# Antibody replacements at a tryptophan site on a Streptomyces crystallin-domain protein

A loop tryptophan was the most distinctive residue of the site on the target, a beta/gamma crystallin 'Greek key' domain-containing protein from Streptomyces. The binder was an antibody Fv, numbered sequentially along each chain.

Target: MLAFAVLGGPTPAQAGGQGSSNFYENANFGGYTIPVSGSGGTCINLASNWHNRISSIKYNTSKVHLYSLPNCWQESGYPDQSYTAYEVPYVGDQMNDRAKSFRIW

Starting design: VH: QITLKESGPTLVKPTQTLTLTCTFSGFSLDDDGGDVSWIRQPPGKALEWLASIDDEDIKYNNPSLKSRLTVTKDTSKNQVVLTMTNMDPVDTATYYCARLDSPDKTVYFFDVWGQGTLVTVSS VL: DIQMTQSPSSLSTSVGDRVTITCRASQGVSNNLAWYQQKPGKAPKLLIYAGSKLQSGVASRFSGSGSGTDFTFTISSLQPEDVATYFCQQSYNPPFTFGQGTKLEIK

Initially, target W73 lay against heavy-chain Y60 and Y108 and light-chain P94 and F96. Each round modified the baseline, the best design up to that point. All structures and binding changes came from a model's prediction and assessment of each interface, not from measurement.

## Round 1

Heavy-chain Y60H + Y108W replaced tyrosines that touched target W73; Y108 also hydrogen-bonded to target N71. The variant was predicted to bind far worse. It had no reliable pose, and neither the smaller histidine nor the bulkier tryptophan could be blamed alone.

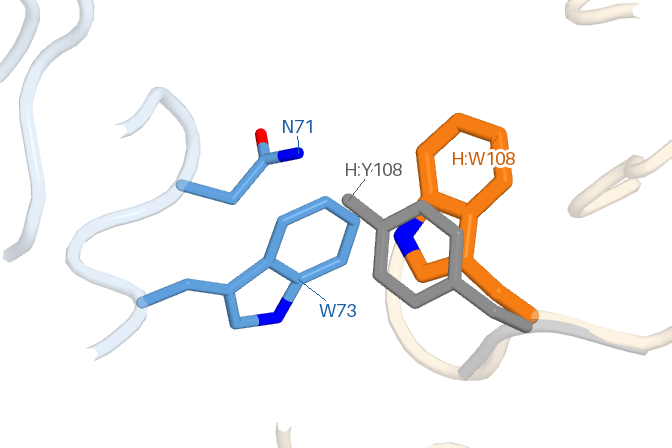
Heavy-chain Y108W on the baseline pose, with the old side chain gray, the new one orange, and target N71 and W73 blue. Dashes in these pictures mark polar contacts in a single prediction; the text goes by what most predictions agree on, which may be fewer bonds.

## Round 2

Light-chain N93T + F96Y altered CDR-L3, where N93 hydrogen-bonded to the target Q74 backbone and F96 rested against target W73. The pair ranked far worse. Its placement was uncertain; threonine may have missed the backbone, or the tyrosine hydroxyl may have crowded the tryptophan.

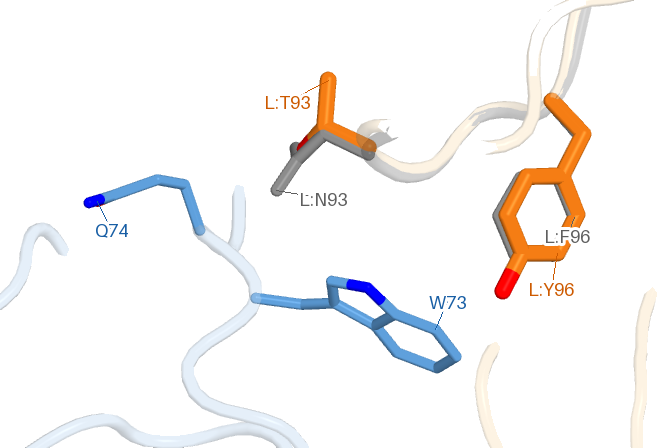
Light-chain N93T + F96Y on the baseline pose, beside target W73 and Q74.

## Round 3

Heavy-chain G33N + light-chain N32E changed CDR-H1 and CDR-L1 residues that lacked consistent target contact. The combination was expected to enhance affinity and became the baseline. Neither new residue engaged the target steadily, so their contacts did not explain the gain.

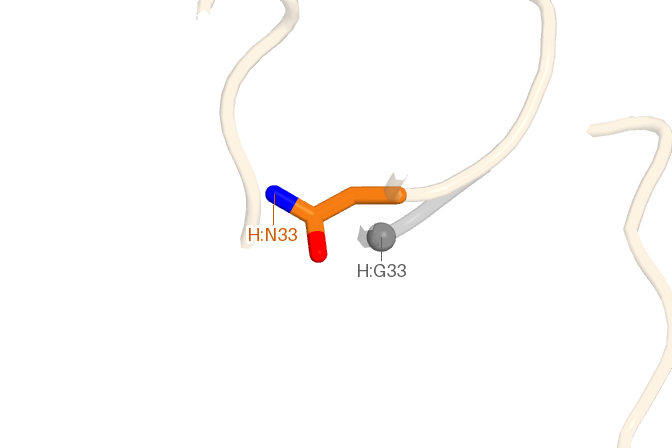
Heavy-chain G33N, with no target residue near enough to draw.

## Round 4

In heavy-chain E56N + light-chain N93D, the original glutamate touched target S48, and the original asparagine bonded to the target Q74 backbone. A large reduction in affinity was expected. No dependable pose emerged. Aspartate lacks asparagine's side-chain hydrogen-bond donor, a possible cause alongside the lost heavy-chain charge.

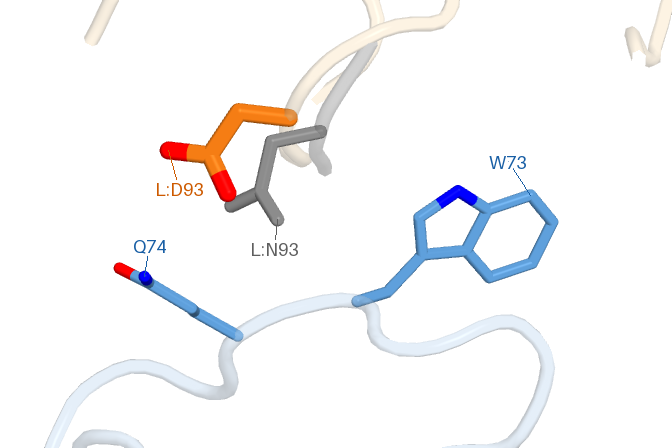
Light-chain N93D overlaid on the baseline pose, near target W73 and Q74.

## Round 5

Heavy-chain Y60R + light-chain Y92R put arginines where Y60 leaned on target W73 and Y92 only grazed it. This design ranked far worse. The model could not place it confidently, perhaps because flexible, charged side chains substituted poorly for rings here.

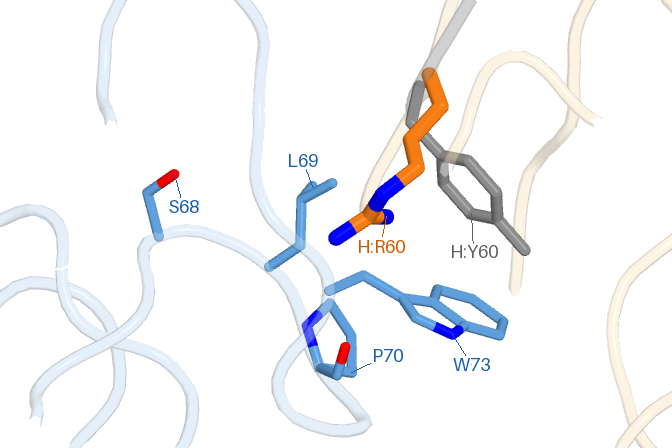
Heavy-chain Y60R on the baseline pose, among target S68, L69, P70 and W73.

## Round 6

Heavy-chain Y108S + light-chain P94L replaced a tyrosine touching target N71 and W73 and a proline touching W73. The replacements were expected to hurt substantially. The pose was unresolved; serine may have offered too little nonpolar surface, or losing proline may have loosened CDR-L3.

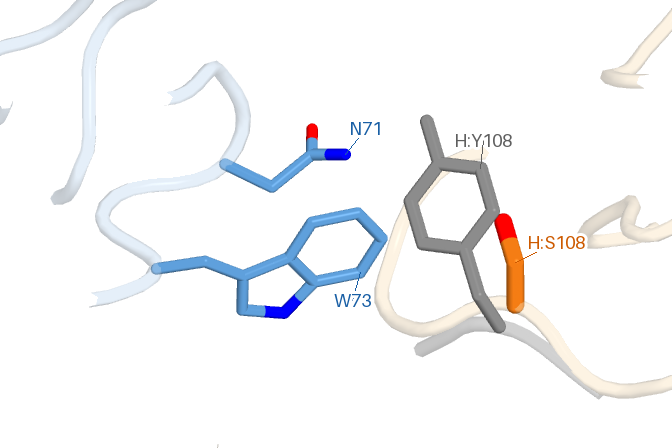
Heavy-chain Y108S on the baseline pose, beside target N71 and W73.

## Round 7

Heavy-chain Y108S + light-chain Y92N removed the ring lying against target N71 and W73 and another that brushed W73. Predicted binding was far worse. No trustworthy pose resulted, possibly because small polar residues left gaps in the packing.

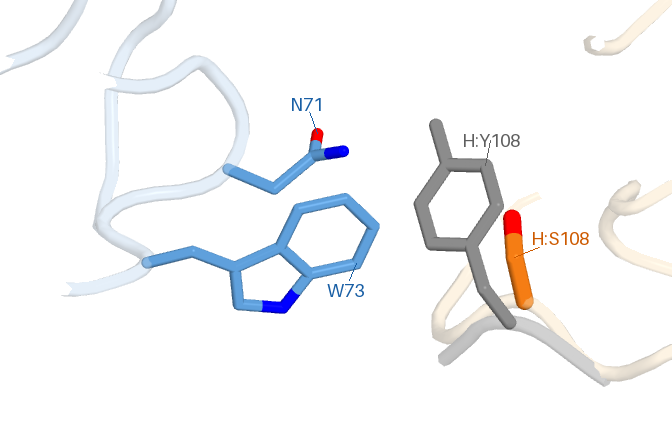
Target N71 and W73 with heavy-chain Y108S, superimposed on the baseline pose.

## Round 8

Heavy-chain Y60Q + Y108E exchanged tyrosines contacting target W73, and for Y108 also N71, for an amide and an acid. The variant ranked far worse. Its arrangement was uncertain, but burying polar or charged groups against a tryptophan ring was a plausible cost.

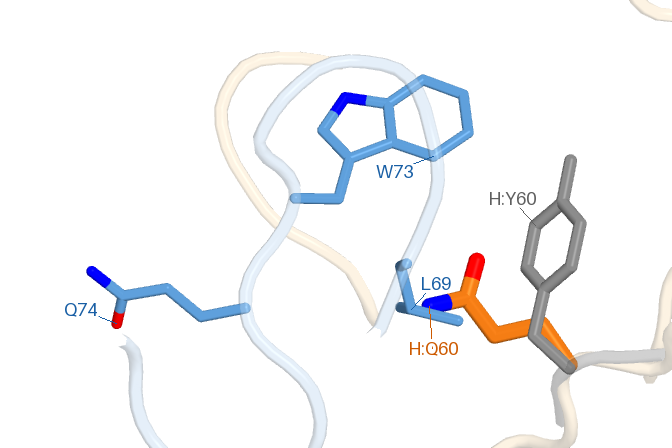
Heavy-chain Y60Q on the baseline pose, near target L69, W73 and Q74.

## Round 9

Heavy-chain E56S + I58Q altered CDR-H2, where E56 touched target S48 and I58 lay against target P70 and K100. The pair was expected to reduce affinity sharply. Without a reliable pose, the lost negative charge and the lost hydrophobic surface both remained possible causes.

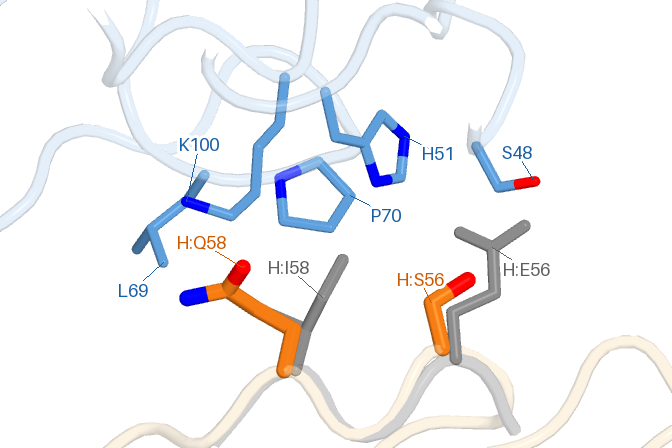
Heavy-chain E56S + I58Q on the baseline pose, with target S48, H51, L69, P70 and K100.

## Round 10

Heavy-chain Y108R + light-chain S91K replaced the tyrosine against target N71 and W73 and a serine that skimmed W73. The design was predicted to bind far worse. It had no settled placement; long cationic side chains may have been hard to accommodate around the tryptophan.

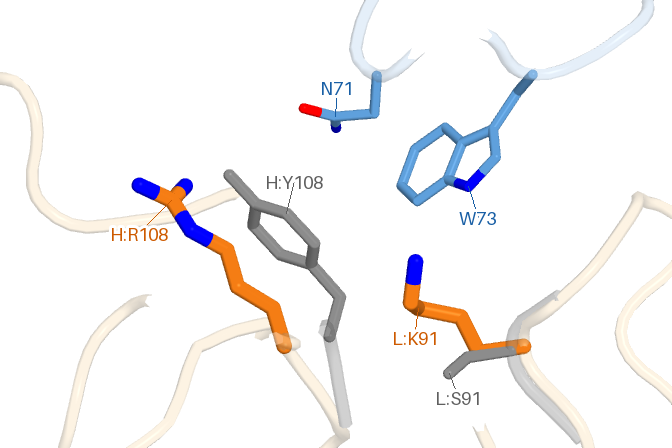
Heavy-chain Y108R + light-chain S91K on the baseline pose, beside target N71 and W73.

## Round 11

Heavy-chain K105G removed a CDR-H3 side chain with no persistent target contact. It ranked far worse. The pose became uncertain, and contacts offered no explanation, although glycine may have made the loop too flexible.

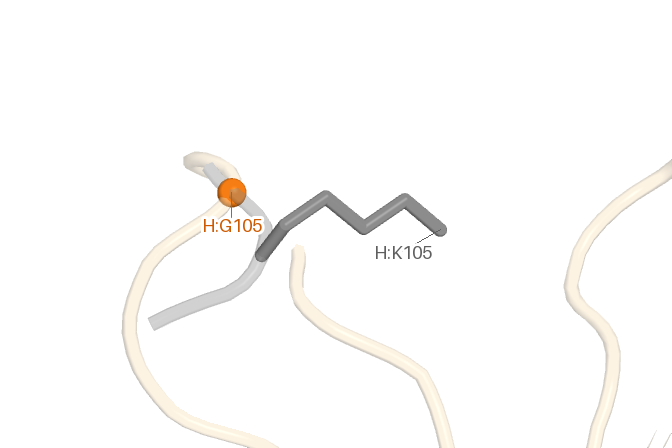
Heavy-chain K105G on the baseline pose, with no target residue within drawing range.

## Round 12

Light-chain Y92R alone changed a tyrosine in marginal contact with target W73. It was expected to hurt greatly. No reliable pose was found, and this replacement could by itself have accounted for round 5. Repulsion from nearby target R103 was one possible reason.

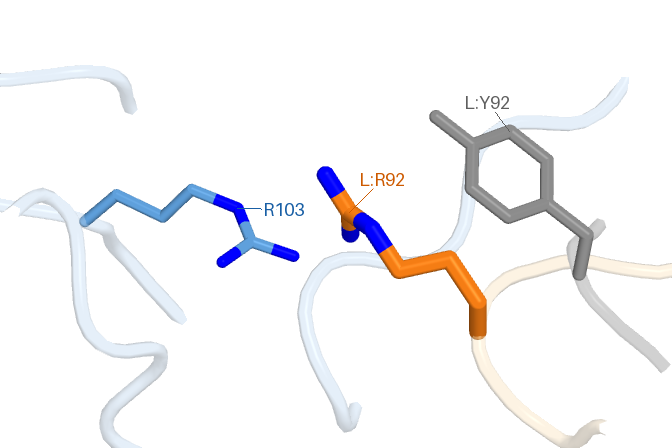
Light-chain Y92R with target R103.

## Round 13

Heavy-chain Y108T put a small, branched alcohol in place of the ring against target N71 and W73. Affinity was expected to be greatly reduced. The complex could not be modelled confidently, suggesting that threonine preserved too little of the packing or loop shape.

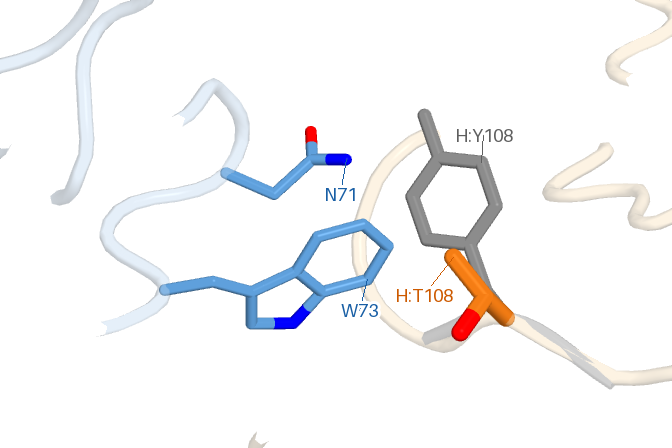
Heavy-chain Y108T overlaid on the baseline pose, near target N71 and W73.

## Round 14

Light-chain N93R + F96A replaced the amide bonded to the target Q74 backbone and the ring against target W73. The combination ranked far worse. Its pose was doubtful; arginine may have been too long for the backbone bond, or alanine too small to support the tryptophan.

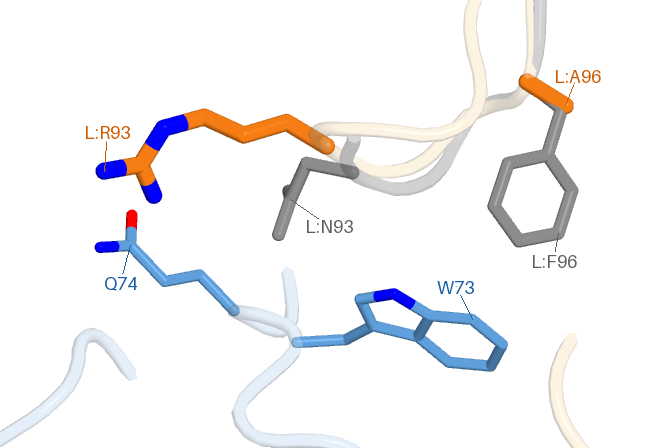
Light-chain N93R + F96A on the baseline pose, beside target W73 and Q74.

## Round 15

Heavy-chain Y108P substituted proline for the tyrosine contacting target N71 and W73. It was predicted to bind better and was carried forward.

Proline kept both contacts while the pose shifted. Heavy-chain E56 gained a salt bridge with target K100, heavy-chain V107 met target C43, and heavy-chain I58 moved from target P70 and K100 to L69. Heavy-chain P63 lost contact with target S76. An aromatic ring was therefore unnecessary here, and proline may have stiffened CDR-H3 while supplying a compact nonpolar surface.

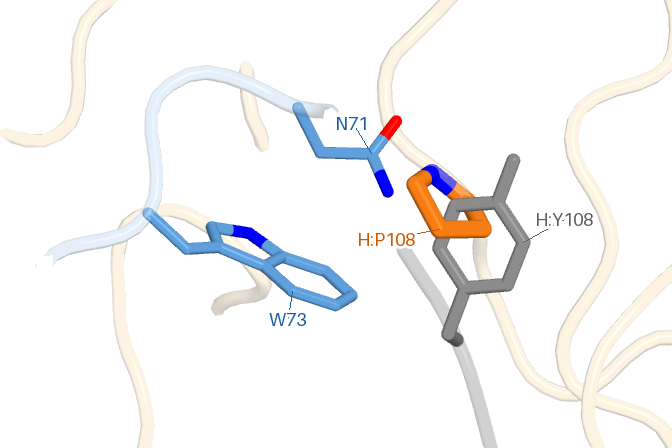
Heavy-chain Y108P with target N71 and W73.

## Round 16

Light-chain Y92D + F96V changed a tyrosine now resting on target R103 and the phenylalanine against target W73. The pair was expected to reduce affinity greatly. No dependable pose emerged. Any attraction between aspartate and R103 apparently failed to offset lost packing at one or both positions.

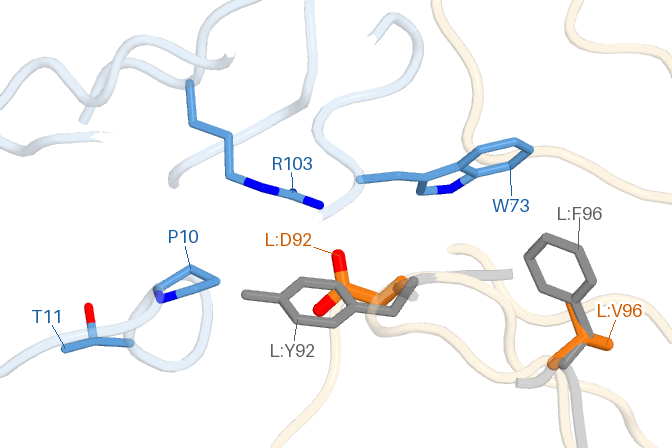
Light-chain Y92D + F96V on the baseline pose, with target P10, T11, W73 and R103.

## Round 17

Light-chain N93L + F96M replaced the residues that bonded to the target Q74 backbone and touched target W73, respectively. This variant ranked far worse.

In a shifted pose, methionine still contacted W73, but leucine lost the Q74 bond and only grazed W73, while heavy-chain P108 lost its W73 contact. New hydrogen bonds from heavy-chain E56 to target H51, and between the backbones of heavy-chain K105 and target N45, apparently did not compensate.

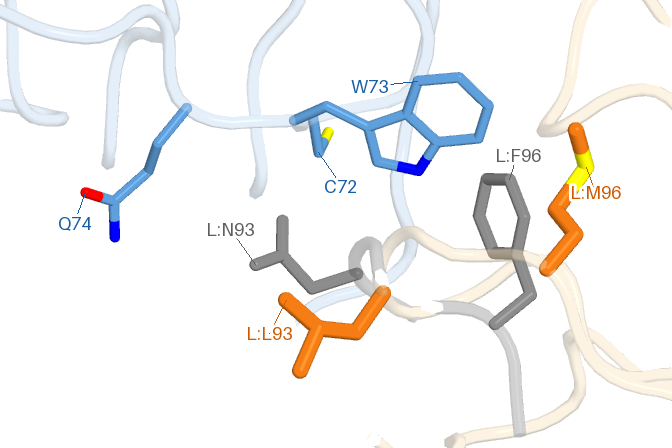
Light-chain N93L + F96M with target C72, W73 and Q74.

## Round 18

Heavy-chain D35Q + light-chain F96L changed an aspartate that scarcely reached target W73 and the phenylalanine lying against it. The replacements were expected to help, and both were kept.

Glutamine and leucine each packed against W73. Heavy-chain E56 gained a hydrogen bond to target H51, and the backbones of heavy-chain K105 and T106 bonded to target N45. A longer, neutral amide and a smaller hydrophobic residue may have fitted the tryptophan better, although neither was tested alone.

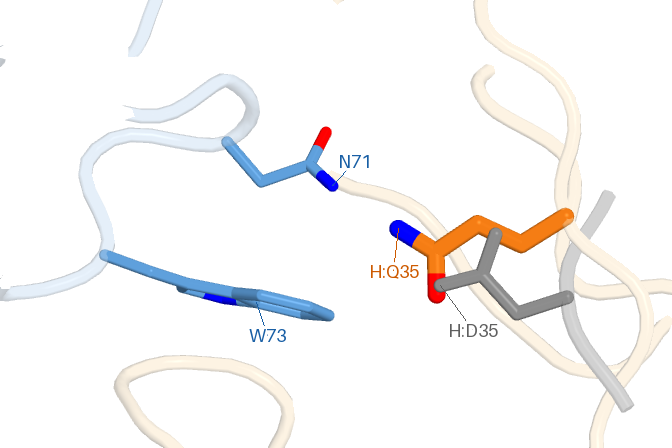
Heavy-chain D35Q with target N71 and W73.

## The resulting design

The best design came from round 18 and combined heavy-chain G33N + D35Q + Y108P with light-chain N32E + F96L. It ranked far better than the start, with a confidently predicted interface.

Final design: VH: QITLKESGPTLVKPTQTLTLTCTFSGFSLDDDNGQVSWIRQPPGKALEWLASIDDEDIKYNNPSLKSRLTVTKDTSKNQVVLTMTNMDPVDTATYYCARLDSPDKTVPFFDVWGQGTLVTVSS VL: DIQMTQSPSSLSTSVGDRVTITCRASQGVSNELAWYQQKPGKAPKLLIYAGSKLQSGVASRFSGSGSGTDFTFTISSLQPEDVATYFCQQSYNPPLTFGQGTKLEIK

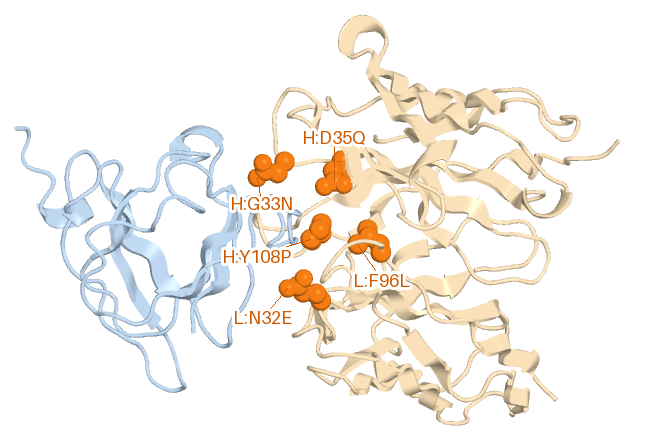
The final complex, with the target pale blue, the binder pale orange, and side chains differing from the start as orange spheres.

## What the predictions favored

The predictions favored a close, uncharged enclosure for target W73, formed by heavy-chain Q35, Y60, L100 and P108 and light-chain P94 and L96, with a hydrogen bond from the light-chain S91 backbone. Fit seemed to matter more than size: proline outranked tyrosine at heavy-chain 108, and leucine served at light-chain 96 alongside heavy-chain Q35.

Around that core, they favored an amide at light-chain 93 for the target Q74 backbone, and acids at heavy-chain 56 and light-chain 32, which finally formed a hydrogen bond to target H51 and a salt bridge with target R103, respectively. The light-chain Y92 ring also lay against R103. Hydrophobic heavy-chain I58 and V107 covered target L69 and C43, while the CDR-H3 backbone engaged target N45.

The clearest replacements to avoid were heavy-chain K105G, heavy-chain Y108T and light-chain Y92R, each unfavorable alone. Adding charge to the W73 enclosure and replacing heavy-chain Y60 or light-chain N93 were also disfavored, though that evidence came only from paired replacements.